The target was a Smf-family DNA processing protein from Streptococcaceae: MNNFELFKLKKAGLTNLNILAILDYQEKQEKSLSLRNMAVVSKCKNPILFMEKYKALDTKELRKEFNCFPSVSILDDEYPLELKHCYNPPVLLFYQGNLELLNRPKMAVVGARTASATGTKSVQKIVKELGNHFVIVSGLARGIDTSAHLSALKNGGASIAVIGCGLDVYYPKENKQLQAYMAKNHLVLSEYVAGEAPLKFHFPERNRIIAGYQI

The starting design was a 65-residue minibinder: MRRLVVEWERNGRRYRVEFEYNPDDTFRVLFQIDDDPIYLSGRVDESAYSIDVDPREPRIRVTRR

Predicted complex (target, then binder):
Amino acid sequence: MNNFELFKLKKAGLTNLNILAILDYQEKQEKSLSLRNMAVVSKCKNPILFMEKYKALDTKELRKEFNCFPSVSILDDEYPLELKHCYNPPVLLFYQGNLELLNRPKMAVVGARTASATGTKSVQKIVKELGNHFVIVSGLARGIDTSAHLSALKNGGASIAVIGCGLDVYYPKENKQLQAYMAKNHLVLSEYVAGEAPLKFHFPERNRIIAGYQI
Amino acid sequence: MRRLVVEWERNGRRYRVEFEYNPDDTFRVLFQIDDDPIYLSGRVDESAYSIDVDPREPRIRVTRR
């Protein structure tokens, strides 16, 4: 099982929990699984549909999609143990920037999408204290998230953004330059493939990665 | 587990801090300023860091041991 094989399972319609069930079984049994056995072990809702989608995958087209951005998986040595031990850890993350930030001490800072001047000033004070010791993790949302990222950068610290869309999609638009700067000089993570739109249900999913647990 | 809840008022604003530290070194902080929540979470080795709340100054301080 490699990162491209994990990507194929996702494209065939398996959830992150379905894929985790396959990986857990393979680790305990120390053997690879056939497509049929993966369908059974995954506990997916429609194993026949999964197998049909998997067989119908255009591997050449999928390789192009997979290669748009580098990836790190739960199988890679670079994947942090604390993330691996959380509920529903992401099996595959695409990234831009400095992957080594993922294994430094981290502090998540999140909050309201509309922040008062007092809230913004408080984040600035908090992150000025924390950013000397911790990489600041947030979601590039408007408000508190933006203030947390900017404060970390302004104080010479490091920051990680975890987003709810493809790495080539800039959302919210107000943060396009911040996202591009972080992609070059820091780290931006996404569970989503290139071009993926920022769908509303992505944001609760993304938030579990920011906190290192499911809320 | 250690848990702290402190509320105070300063200059017409309400402040509340909820702090929770767990045996696995995970912690959560809610810092509430009127209706504006700020959530912090992470893993902190207490042998390496001290985290303090000062209710007279609405802030969190980190001290390396």

All structures and binding changes were computed, and none was checked by measurement. Residues numbered up to 65 below are the binder's, and higher numbers are the target's.

The binder's fourth strand paired with a target strand, through backbone hydrogen bonds from Y39 to V110 and from S41 to A108. Along this pairing, I38 lay against V123 and I144, and L40 against V109. From the third strand, F27 met M107, F31 met I126 and I33 met T118. V44, Y49 and V62 gathered around target H133 and F134, while R13 and D36 hydrogen-bonded to T118 and S116, respectively. This design was the first baseline.

## Design 1: Y21A/P37V

After Y21A/P37V, the binder showed a predicted gain in affinity over the baseline. On the fourth strand, P37 had only grazed target V110, G111, A112 and I144, whereas V37 made a backbone hydrogen bond with A112. Neighbouring D36 also settled against A115, S116 and G119. Position 21, on the second strand, had no lasting contact as either residue. A longer strand pairing may have helped, but neither change could be credited alone. Both were carried forward.

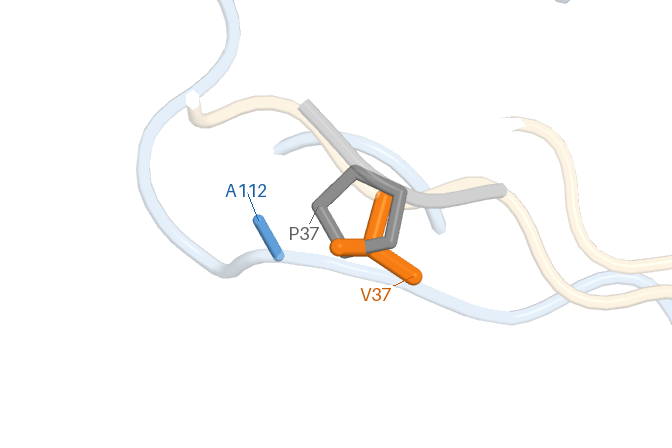
P37V beside target A112, with the old side chain gray, the new one orange and the target residue blue. These views use one predicted model apiece and draw its polar contacts as dashes; only those that persist from model to model count as bonds in the text.

## Design 2: E7I/E57S

E7I/E57S appeared detrimental to predicted binding. It removed negative charges from the binder's first strand and a loop, but neither position engaged the target before or after. The contacts did not explain the loss, and the baseline stood.

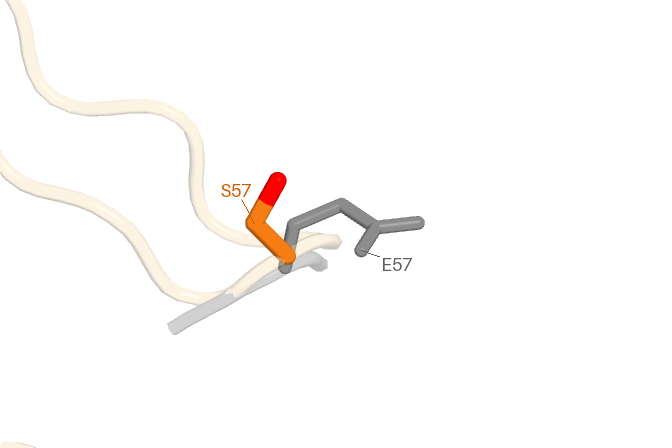
E57S, with no target residue near enough to draw.

## Design 3: S50D

When binding was modelled for S50D, the result was a loss relative to the baseline. Neither serine nor the charged aspartate held a contact from this fifth-strand position. Elsewhere, binder R28 came against Q214 and R43 lost its packing with I215. These indirect shifts gave no clear cause, and S50 was retained.

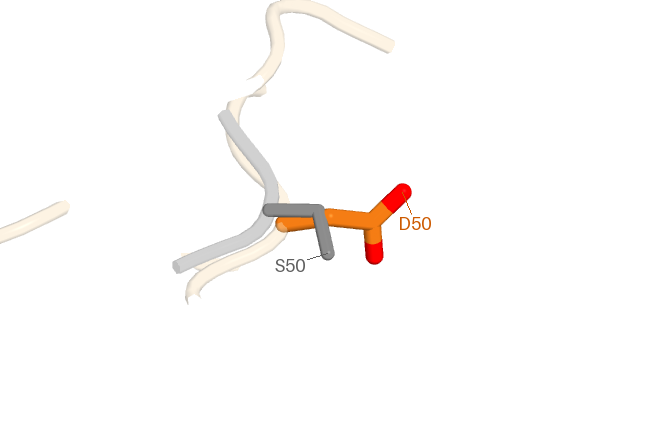
S50D, with no target residue within drawing range.

## Design 4: W8F/L40V

After W8F/L40V, computed affinity rose above the baseline. On the pairing strand, L40 had touched V109 and I126; the shorter V40 touched M107 and V109. Binder I60 also reached L130, and D36 gained a hydrogen bond to the G119 backbone. Valine's branching suits a strand and may have allowed a closer fit. However, W8F on the first strand could have contributed indirectly, although neither residue there held a target contact. The pair entered the baseline.

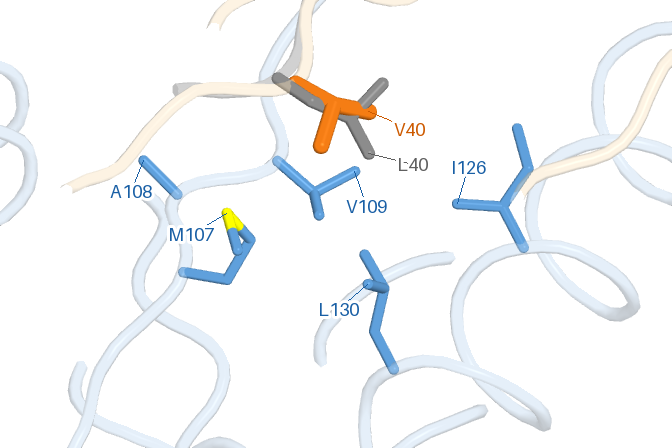
L40V among target M107, A108, V109, I126 and L130.

## Design 5: F31K/V40I

F31K/V40I appeared severely detrimental in the prediction, and the binder could not be placed reliably on the target. In the baseline, F31 had covered I126, and V40 had fitted against M107 and V109. Lysine probably suited that nonpolar surface poorly, and isoleucine might also have altered the fit between strands. Their effects could not be separated, and both were dropped.

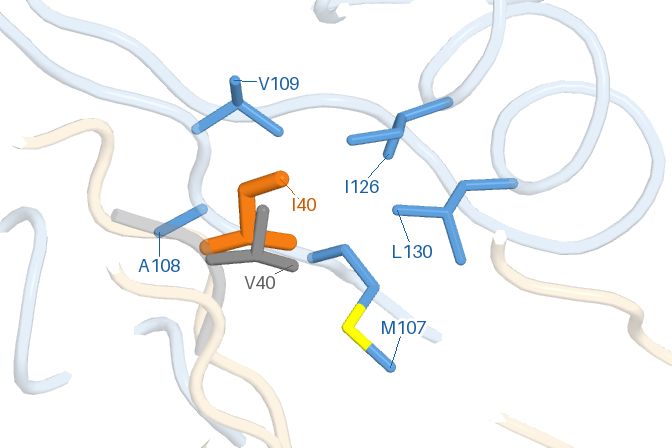
V40I with target M107, A108, V109, I126 and L130.

## Design 6: R43Q/R64K

Modelled binding for R43Q/R64K came out about level with the baseline. On the fourth strand, R43 had rested on I215 and hydrogen-bonded to its backbone, while Q43 only brushed E82 and Y213. On the sixth strand, K64 grazed H133, where R64 had held no contact. D36 lost its bond to G119. The lost bonds seemed dispensable here, but the changes were not kept.

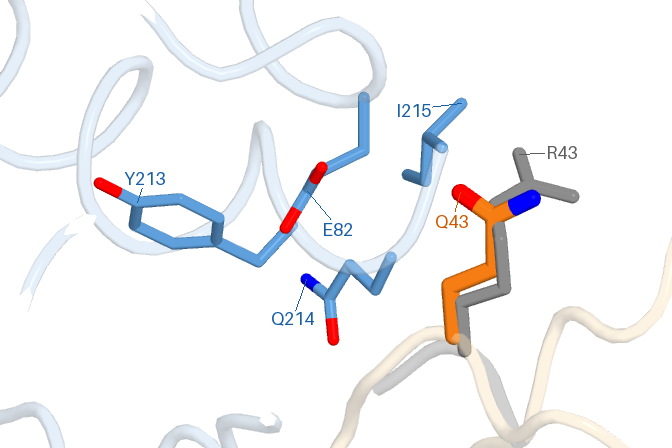
R43Q near target E82, Y213, Q214 and I215.

## Design 7: I38V/Y49R

After I38V/Y49R, predicted affinity fell far below the baseline. The smaller V38 kept V123 and I144 but no longer reached I126. On the fifth strand, Y49 had lain against H133 and F134, and R49 held neither.

Binder D45 and R64 picked up contacts with H133, but V40 left M107, I51 left F134, and V62 lost its backbone hydrogen bond to E129. Thinner packing at two sites plausibly accounted for the loss, and both changes were discarded.

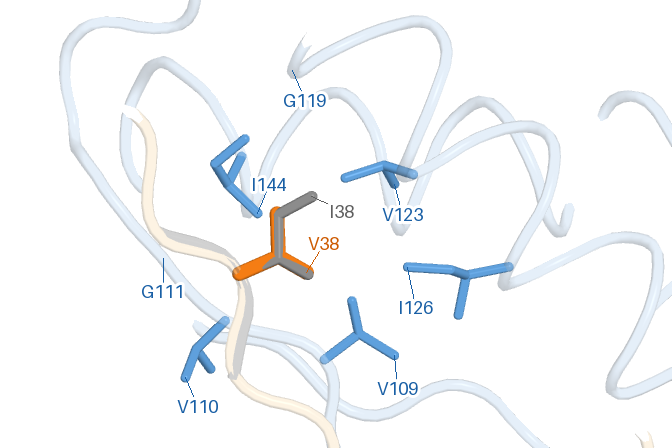
I38V surrounded by target residues including V109, V123, I126 and I144.

## Design 8: D35E

D35E appeared inconsequential for predicted binding. This binder loop residue only skimmed A112 in either form, so lengthening the side chain while keeping its charge apparently altered little. D35 stayed.

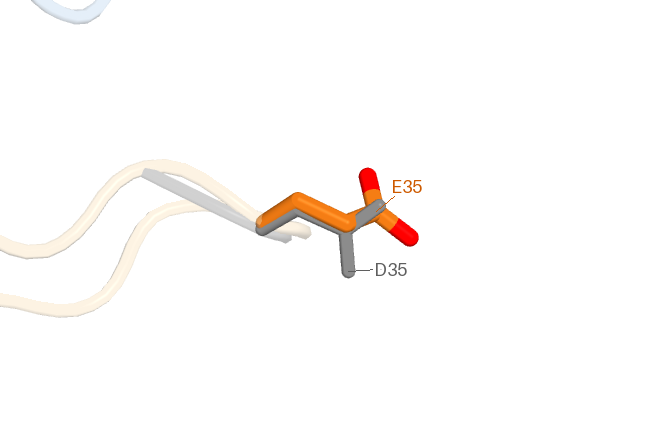
D35E, with no target residue close enough to show.

## Design 9: F27Y/I33E

Binding was computed for F27Y/I33E, and the result was a loss against the baseline. Both changes lay on the third strand. Y27 gave up the contact F27 had made with M107, and E33 only grazed T118 and S122, where I33 had sat firmly against T118. Also lost were the R13 bond to T118, the D36 bond to G119 and the V40 contact with M107. Added polarity at these packing positions was a likely cause, and neither change was kept.

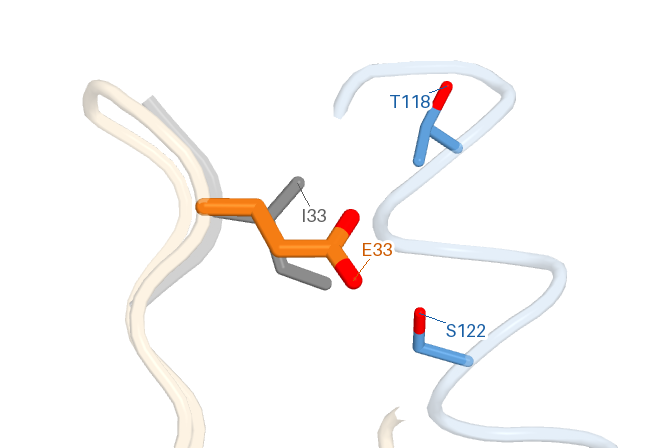
I33E beside target T118 and S122.

## Design 10: Y49K

After Y49K, the binder showed a large predicted loss of affinity. Like arginine earlier, lysine failed to replace the tyrosine's contacts with H133 and F134. Binder R64 again moved against H133, and I33 lost T118. This single change suggested that the target's two rings suited an aromatic partner much better than a flexible, positively charged one. Y49 remained.

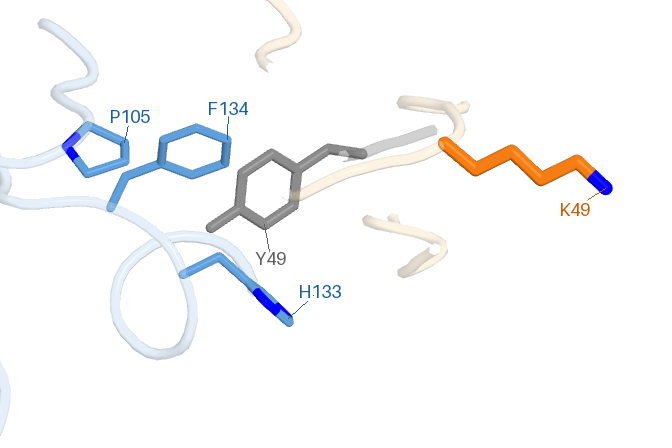
Y49K with target P105, H133 and F134.

## Design 11: P58V

P58V appeared beneficial to modelled binding. On the sixth strand, P58 had made no lasting contact, whereas V58 lightly touched S122, K125 and I126 on a target helix. The backbone of neighbouring E57 also gained a hydrogen bond to K125. Removing proline's constraint may have let this stretch settle against the helix. The change joined the baseline.

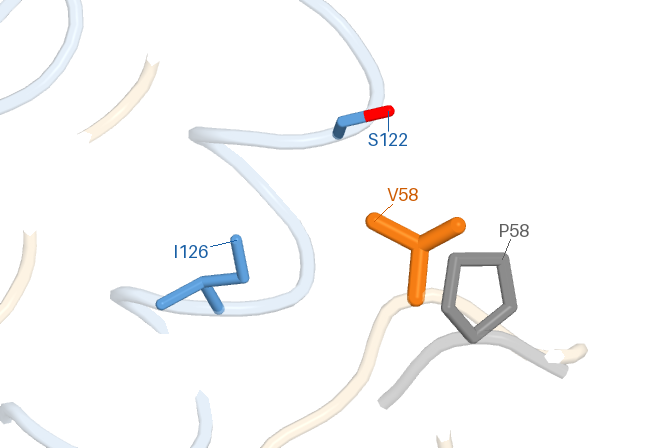
P58V near target S122 and I126.

## Design 12: N11D/T26I

For N11D/T26I, the binding prediction gave rough parity with the baseline. Position 11, in a binder loop, held no contact in either form. On the third strand, T26 had touched I215, and the larger I26 touched both Q214 and I215. The wider contact brought no evident net benefit, and the baseline stood.

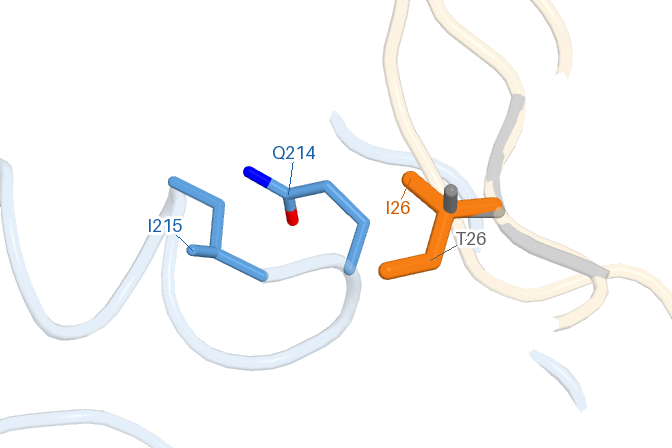
T26I beside target Q214 and I215.

## Design 13: T26I

After T26I alone, computed affinity dropped far below the baseline. This time I26 had no stable contact, losing the one T26 made with I215. The contacts did not explain why the same change had been tolerated alongside N11D, so the lesson at this position was uncertain. T26 was retained.

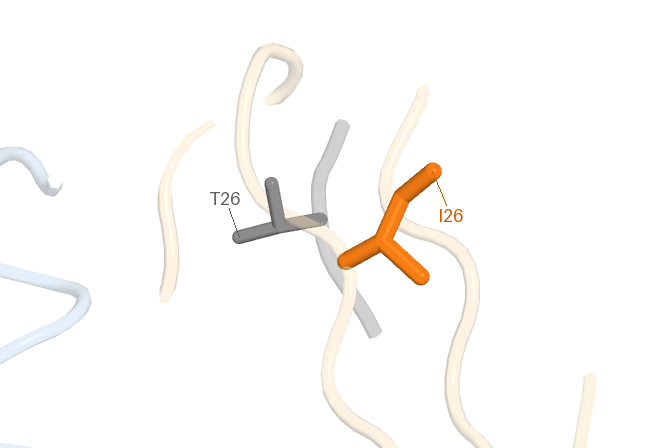
T26I, with the old binder laid onto the new pose and no target residue near enough to draw.

## Design 14: N11D/D25N

N11D/D25N appeared to matter little for predicted binding. It added a negative charge to a loop and removed one from the third strand. Neither position engaged the target before or after, consistent with the flat result. Neither change was adopted.

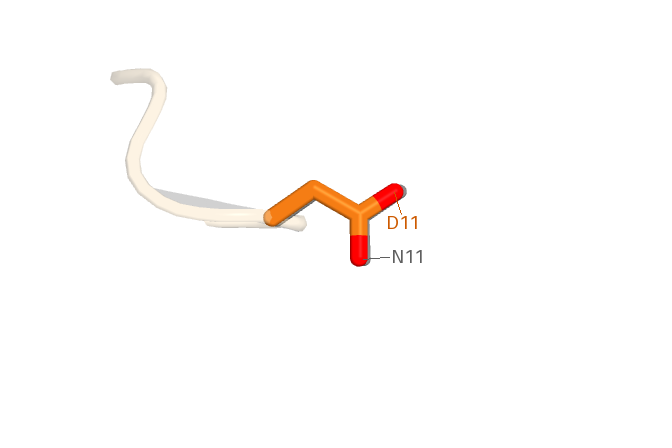
N11D, with no target residue within drawing range.

## Design 15: V37P/R43N

Modelled binding for V37P/R43N was about equal to the baseline. The restored P37 kept the backbone bond with A112, so that bond did not require valine. N43 lost the backbone bond that R43 made with Y213 in this baseline, and only brushed E82, K106, G212 and Y213. Binder G42 bonded to the Y213 backbone instead, perhaps compensating. D36 lost its packing against S116 and G119 and its bond to G119. The changes were not carried forward.

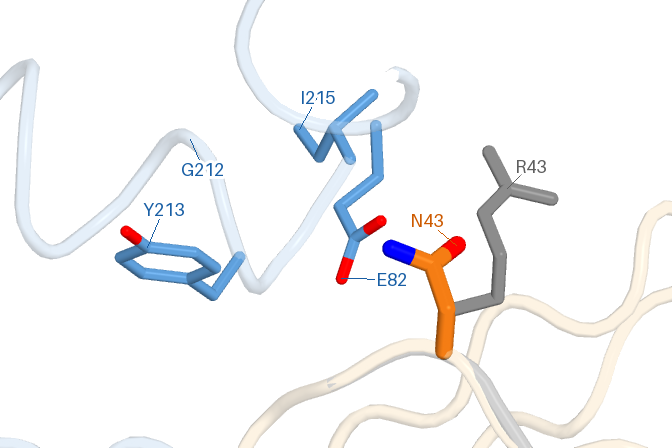
R43N near target E82, G212, Y213 and I215.

## The final design

Design 11 was the best overall. It carried W8F/Y21A/P37V/L40V/P58V and was predicted to bind far better than the start, with a confidently modelled interface.

Its sequence was: MRRLVVEFERNGRRYRVEFEANPDDTFRVLFQIDDDVIYVSGRVDESAYSIDVDPREVRIRVTRR

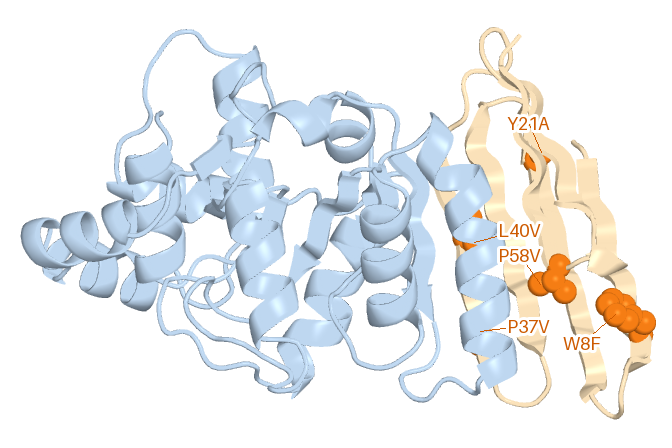
The final complex, with the target pale blue, the binder pale orange and side chains that differ from the start as orange spheres.

## What the target favored

The predictions favored a binder strand, positions 37 to 41, paired through its backbone with target A112, V110 and A108. Nonpolar side chains surrounded it: isoleucine at 38 for V123, I126 and I144, a compact valine at 40 for M107 and V109, and F27, F31 and I33 for M107, I126 and T118, respectively. Support for these came from paired changes.

Single changes favored the aromatic Y49 against H133 and F134, and valine over proline at 58. I51, I60 and V62 added nearby packing, and R13, D36 and R59 made polar contacts with T118, S116 and E129, though none of these six was varied.

Positions 11, 25, 35, 37, 43 and 64 tolerated the substitutions tried. The predictions argued against positive charge at 49 and, less directly, against polar or charged side chains at 27, 31 and 33. S50D and E7I/E57S also fared worse despite lacking direct contacts, and isoleucine at 26 was too erratic to recommend.